# Reshaping a minibinder for Arabidopsis LOG2

The target was the cytokinin riboside 5'-monophosphate phosphoribohydrolase LOG2 from Arabidopsis thaliana.

Target sequence: MEETKSRFRRICVFCGSSSGNKTTYHDAALQLAHQLVERNIDLVYGGGSVGLMGLISQAVHDGGRHVLGIIPKSLAPREITGESIGEVITVSTMHQRKAEMGRQADAFIALPGGYGTFEELLEVITWSQLGIHTKPVGLLNVDGFYDSLLTFIDKAVDEGFVSSTARRIIVSAPNAPQLLQLLEEYVPKHDDFVSKMVWDNTTDAFTLEGDSF

Starting binder sequence: MRYTEEDARWEVAEAISELESEGLSLQEAIDELEREYERDIATSGGDRRKIYKLKLLIIREIKRRYREMVS

Here is the predicted structure of the unmutated complex.
């Protein structure tokens, strides 16, 4: 029982609406799904049933874990996203969708995908830089898919556009078991500048009475 | 219903994204939200005021980190 415990209750996955052109992408999505199920980790994702998104969501759902899709109103018609898998939350806008996906998750994993996947990945990295969250961000580097991106990010570090601290926001591994292990071991590394020490720490969590907003 | 610092952080992130979709730069969105939260504090009370104070602290921390990111 203790061997199946993960510190993550739910992981957000970004991935392509297509399956790509190699069976290794398909196999990696299934391996990740099986690892989430084995570790008792629920899934949150962008909704829908097409491509790698459909593959991982269906496999996690079939494995008995909770699957949560966050779909904007404009994409809710089934002809656009396919049949829903698991539970669906409908939000008004794409930026609400991305924020809700982040709020629901304890960690983020990017599978191979296109520009939408890259946009989501880079946004959560930027949000980490800005202090919006301290949640781990992982790249599942299937068959070297992300090698060129990682090389280019390292160039941005060498050229002074990305700090070495910011570079460490991303962890990567070639397979799901290794990636999940790295995410479990992840310790957020914030800048240690004294300026965060001027924060007035009198603000605490509190309970609202009813639905005041 | 509980409202946490994490809830406020994600609401600020959403607000930044909304302003950017309206055409503001990240810097402009941060500056606009700082002004909005200052006004909201001045015109509210109770739990609503506490939330705006929390969001103001959050947006100021975001502003500080943004300056470091672009410096």
């Amino acid at each position: 029982m203790e061997e199946t415990k993960s510190r993550f209750r739910r992981i957000c996955v970004f991935c392509g609406s297509s399956s790509g052109n190699k069976t290794t992408y398909h196999d990696a999505a299934l391996q990740l799904a099986h690892q989430l199920v084995e570790r008792n980790i629920d899934l949150v994702y962008g909704g829908g049933s097409v491509g790698l998104m459909g593959l991982i969501s269906q496999a996690v759902h079939d494995g008995g874990r909770h699957v949560l899709g966050i779909i904007p109103k404009s994409l809710a018609p089934r002809e656009i996203t396919g049949e829903s898998i698991g539970e669906v939350i409908t939000v008004s806008t794409m930026h609400q969708r991305k924020a809700e996906m982040g709020r629901q998750a304890d960690a983020f994993i990017a599978l191979p995908g296109g520009y939408g996947t890259f946009e989501e990945l880079l946004e959560v990295i930027t949000w980490s830089q800005l202090g919006i969250h301290t949640k781990p961000v992982g790249l599942l580097n299937v068959d070297g898919f992300y090698d060129s991106l990682l090389t280019f990010i390292d160039k941005a570090v060498d050229e002074g556009f990305v700090s070495s601290t910011a570079r460490r926001i991303i962890v990567s591994a070639p397979n799901a078991p290794q990636l999940l292990q790295l995410l479990e071991e992840y310790v957020p590394k914030h800048d240690d500048f004294v300026s965060k020490m001027v924060w007035d720490n009198t603000t605490d969590a509190f309970t609202l009475e009813g639905d005041s907003f | 219903m509980r409202y946490t610092e994490e809830d406020a952080r994600w609401e600020v992130a959403e607000a930044i994204s909304e302003l950017e979709s309206e055409g503001l730069s990240l810097q402009e969105a941060i500056d606009e939200l700082e002004r909005e939260y200052e006004r909201d504090i001045a015109t509210s009370g109770g739990d609503r005021r506490k939330i705006y104070k929390l969001k103001l602290l959050i947006i100021r921390e975001i502003k500080r980190r943004y300056r470091e990111m672009v410096s």

All structures and binding effects here came from computation, and none was measured.

## Around the rim

Computationally, the variant carrying M69D bound less well than the starting design, which remained the current lead. On binder helix 3, methionine had rested against the target's Q129 and L130. Aspartate only grazed target Q129, F161 and S163, and the binder shifted. A short, charged side chain was probably a poor cover for the greasy L130.

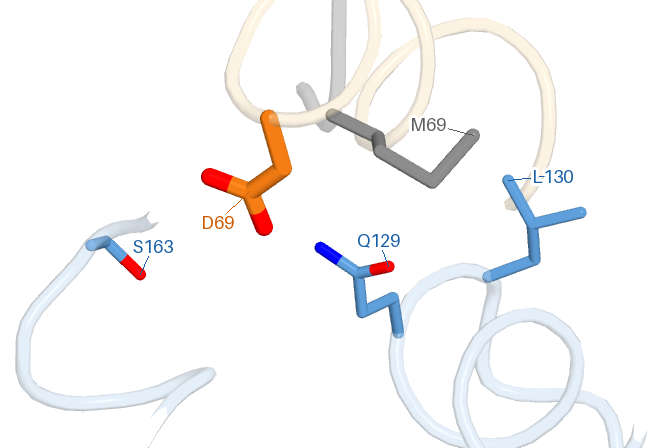
M69D, with the old side chain in gray, the new one in orange and target residues Q129, L130 and S163 in blue. Only one of the repeated predictions is pictured each time, with dashes for its possible hydrogen bonds; the text goes by what most predictions agree on, which may be fewer bonds.

Predicted affinity after Y3M was about the same, and the swap was not kept. In the binder's opening loop, tyrosine had leaned on target L208 and shared a backbone hydrogen bond with F206. Methionine held neither, but new contacts from binder M1 and E5 may have compensated.

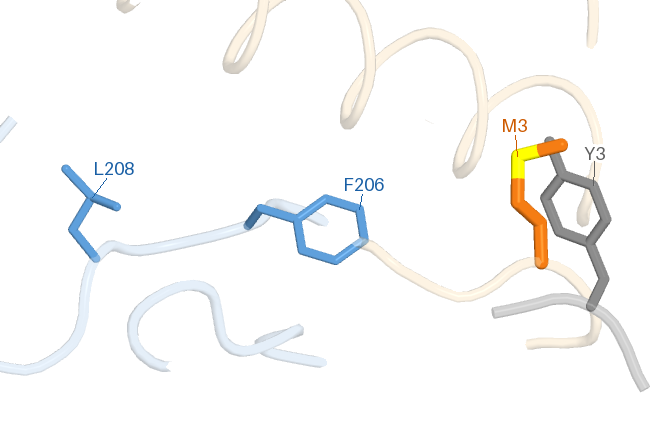
Y3M beside target F206 and L208.

For R64T, the computed binding call was no real change, so the lead stood. This helix 3 arginine had only brushed target F193, and threonine found no lasting partner, so there was apparently little to lose.

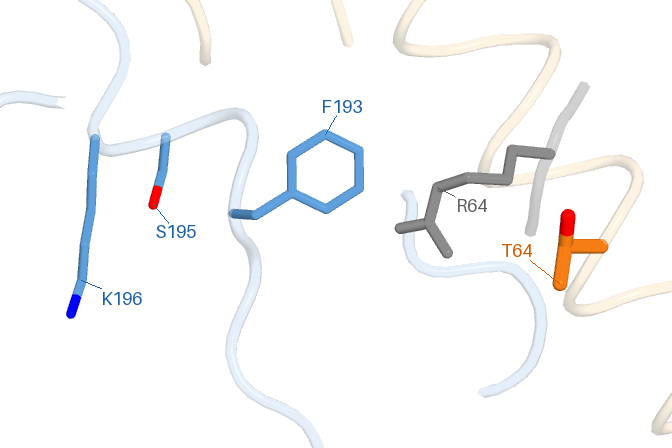
R64T with target F193, S195 and K196.

With E22N, binding was expected to be comparable, and the lead was retained. Neither side chain at this helix 1 position engaged the target consistently.

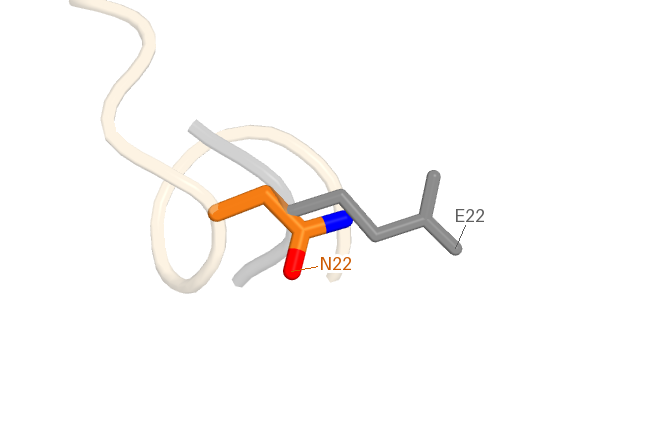
E22N, with no target residue near enough to draw.

As I read the prediction, K50W was a slight loss for binding, and it was dropped. The helix 3 lysine had lacked a stable partner, whereas tryptophan lay against target W199 and F206. The binder also moved, and its Y3 and D47 left target L208. Neutral variants had lost those contacts too, so the dip had no clear explanation.

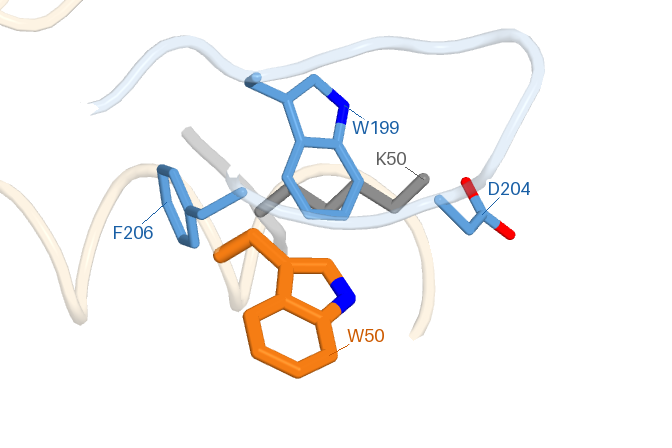
K50W with target W199, D204 and F206.

The variant carrying E68I was modelled to bind about as well as the lead and was set aside. Like the glutamate before it, this isoleucine late in helix 3 made no persistent contact with the target.

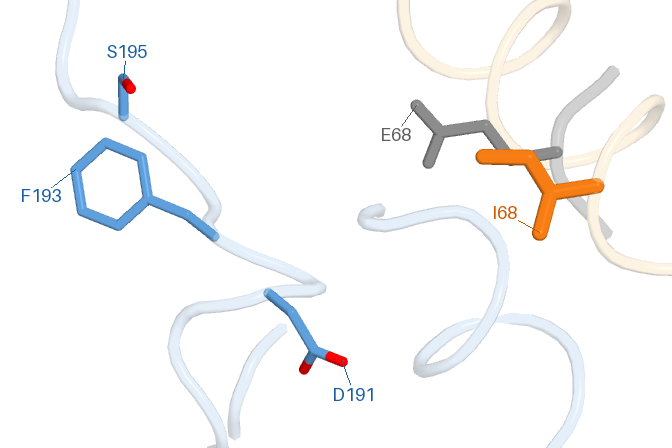
E68I near target D191, F193 and S195.

## The face of helix 1 and its surroundings

After W10F, predicted affinity improved, and this variant became the current lead. The helix 1 tryptophan had sat in a pocket formed by target A99, G102, R103, W127, I132 and H133. Phenylalanine kept all those neighbors and added K135, suggesting that a smaller, wholly nonpolar ring fitted better. The binder also resettled: its R9 hydrogen-bonded to the backbone of target G131, its K50 met target W199, and its K53 formed a salt bridge with target D204.

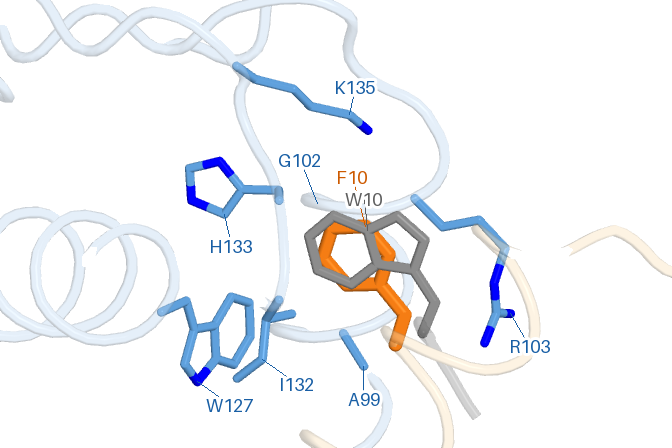
W10F among target A99, G102, R103, W127, I132, H133 and K135.

For K53H and L54W together, the predicted result was no change in binding, and neither was carried forward. On helix 3, histidine traded the salt bridge with target D204 for contact with W199. Tryptophan kept leucine's contact with target F206 and reached D204. The effects may have cancelled, but neither swap was tested alone.

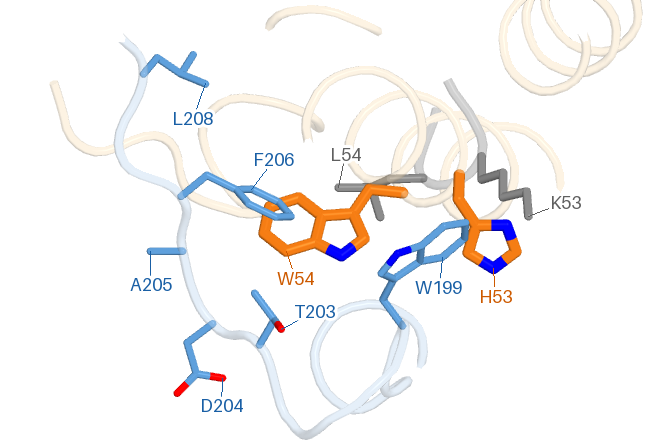
K53H and L54W with target residues including W199, D204 and F206.

With E5F, binding was expected to be poorer, so the glutamate stayed. It had only skimmed target V194 and S195 from the start of helix 1, while phenylalanine nestled against S195, V198, W199 and F206. However, the contacts that binder R9, K50 and K53 had gained with W10F disappeared. The new hydrophobic contacts may have displaced more useful ones.

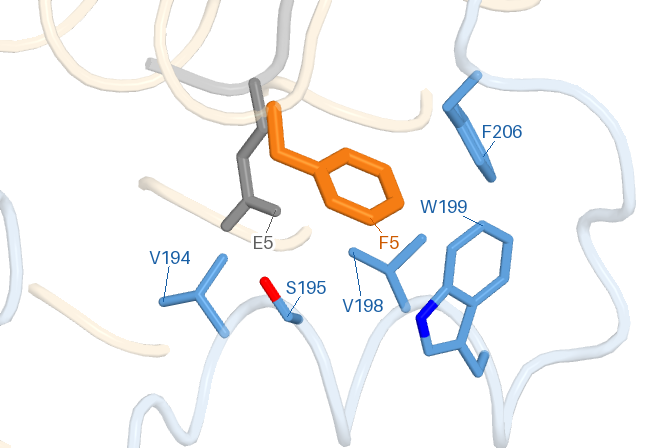
E5F with target V194, S195, V198, W199 and F206.

I read F10Y as a loss for predicted binding, and the lead kept its phenylalanine. Tyrosine hydrogen-bonded to target K135 and the backbone of G102, but no longer fitted closely against H133 or K135. Burying a hydroxyl means stripping away its water, a cost the new bonds may not have repaid. Both tyrosine and tryptophan are larger and more polar than phenylalanine, and either feature could have mattered.

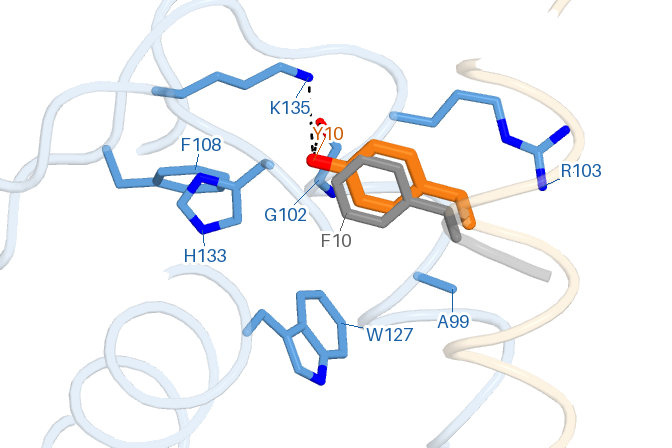
F10Y among target residues including G102, H133 and K135.

Computationally, the variant carrying M1S bound slightly better, and it became the current lead. Neither residue at the binder's N-terminus held on to the target. A distant salt bridge appeared between binder R65 and target D191, but nothing local explained the gain.

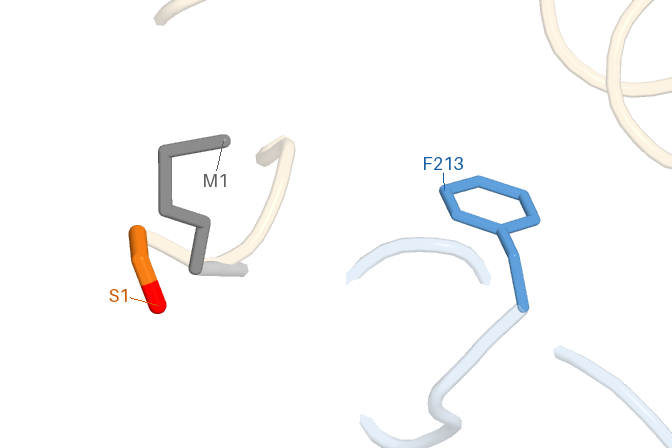
M1S near target F213.

Modelled affinity after V70L was essentially unchanged, and valine was retained. Both are hydrophobic, and neither maintained contact with the target from the end of helix 3.

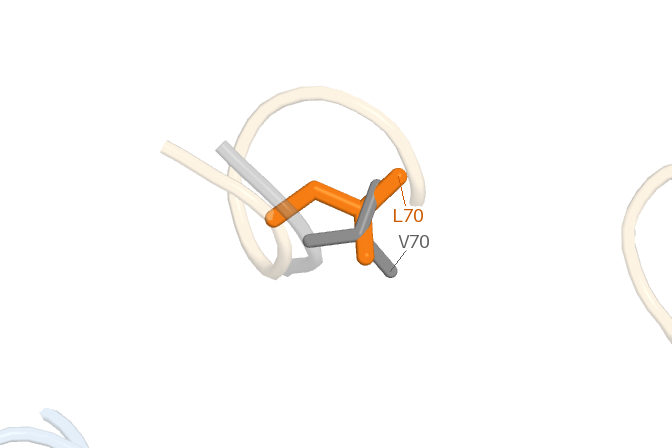
V70L, with no target residue within drawing distance.

The computed binding call for A13G was a loss, so alanine stayed. Its methyl group, about a helical turn from binder F10, had tucked against target W127 and I132, which glycine hardly reached. Removing it probably left a gap, and glycine's flexibility may also have loosened helix 1.

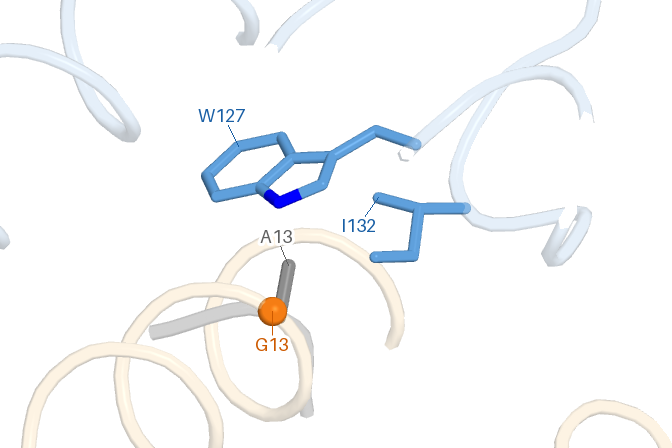
A13G beside target W127 and I132.

## The polar stretch of helix 1

With D7W, binding was predicted to be comparable, and the swap was not adopted. Aspartate had formed a salt bridge with target R103, and tryptophan lay against that same arginine. Arginine can partner both acids and aromatic rings, so one interaction plausibly replaced the other.

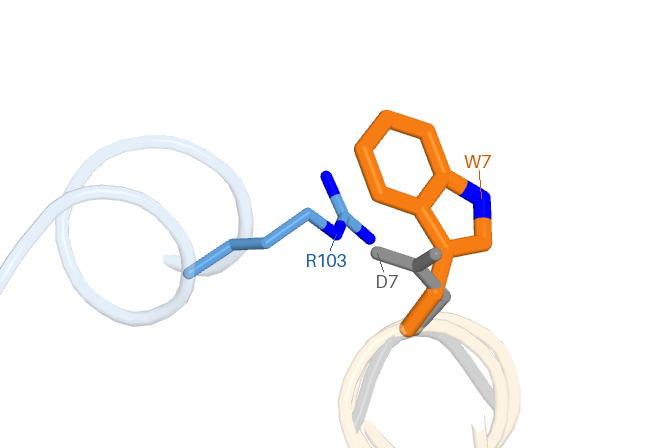
D7W beside target R103.

By my reading, E6N and G45S together were a slight gain for predicted binding, and both entered the current lead. Glutamate had formed a salt bridge with target K135. The shorter, neutral asparagine hydrogen-bonded to both K135 and the backbone of target R103. Position 45, in a binder loop, had no lasting target contact before or after. The new bonds offered a tempting explanation, but neither swap could be credited separately.

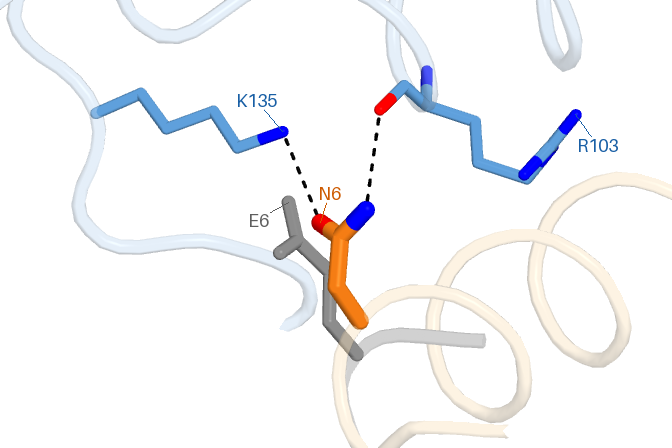
E6N with target R103 and K135.

In the computation, the variant carrying N6Y bound far worse than the lead and was discarded. Asparagine had bridged target R103 and K135, but with tyrosine the binder could not be placed reliably, leaving no contacts to interpret. Perhaps the ring was too bulky for a site that had accepted glutamate and asparagine.

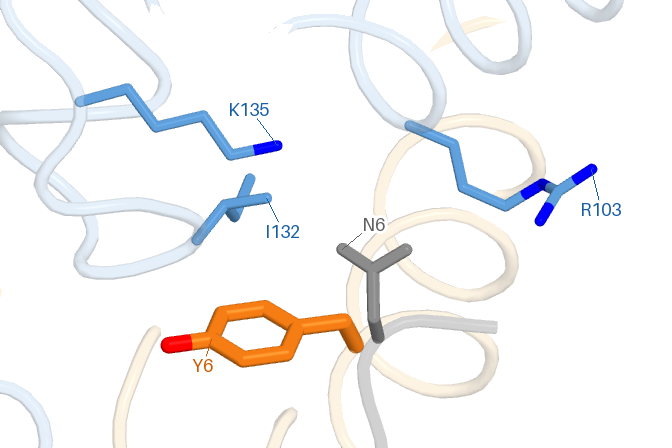
N6Y with target R103, I132 and K135.

After R9Y, predicted affinity fell, and the lead stood. Arginine had touched target I132 and hydrogen-bonded to the backbone of G131. Tyrosine contacted both but bonded to the backbone of target V194 instead, while binder F10 lost touch with target K135. The bond to G131 may have helped seat helix 1.

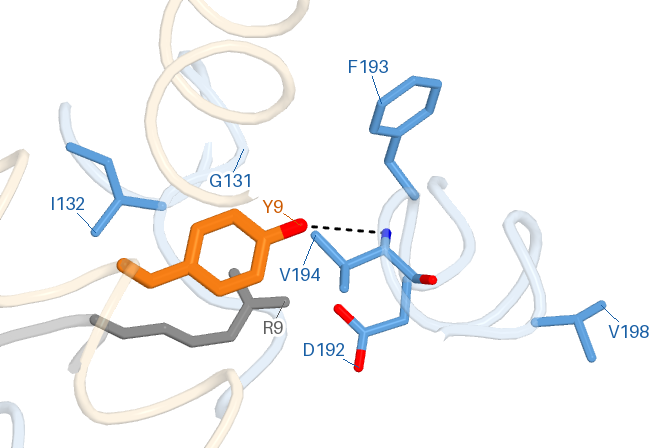
R9Y with target residues including G131, I132 and V194.

## The whole interface

The best design carried M1S, E6N, W10F and G45S. It was predicted to bind far better than the start, with a confidently modelled interface.

Final binder sequence: SRYTENDARFEVAEAISELESEGLSLQEAIDELEREYERDIATSSGDRRKIYKLKLLIIREIKRRYREMVS

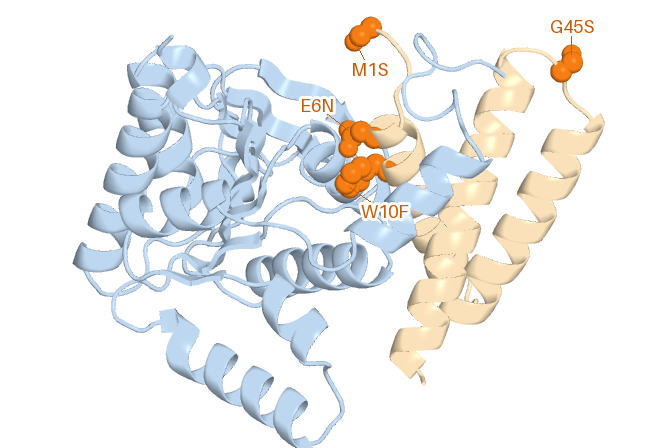
The final complex, with the target in pale blue, the binder in pale orange and side chains that differ from the start as orange spheres.

The predictions favored a binder whose helix 1 offered a compact, nonpolar ring at position 10 and a methyl group at 13 to the surface around target W127 and I132. Around these, they favored polar partners: N6 for target K135 and the R103 backbone, and R9 for the G131 backbone. Binder position 7 could meet R103 with either aspartate or tryptophan. On helix 3, binder I62, R65, Y66 and M69 covered target L130. Of those, only M69 was varied, and the hydrophobic residue was preferred.

The predictions argued against tyrosine at binder positions 6, 9 or 10, glycine at 13 and aspartate at 69. They also gave no reward for extra aromatic contacts from positions 5 and 50: for this target, a good fit around binder F10 appeared to matter more than touching additional surface.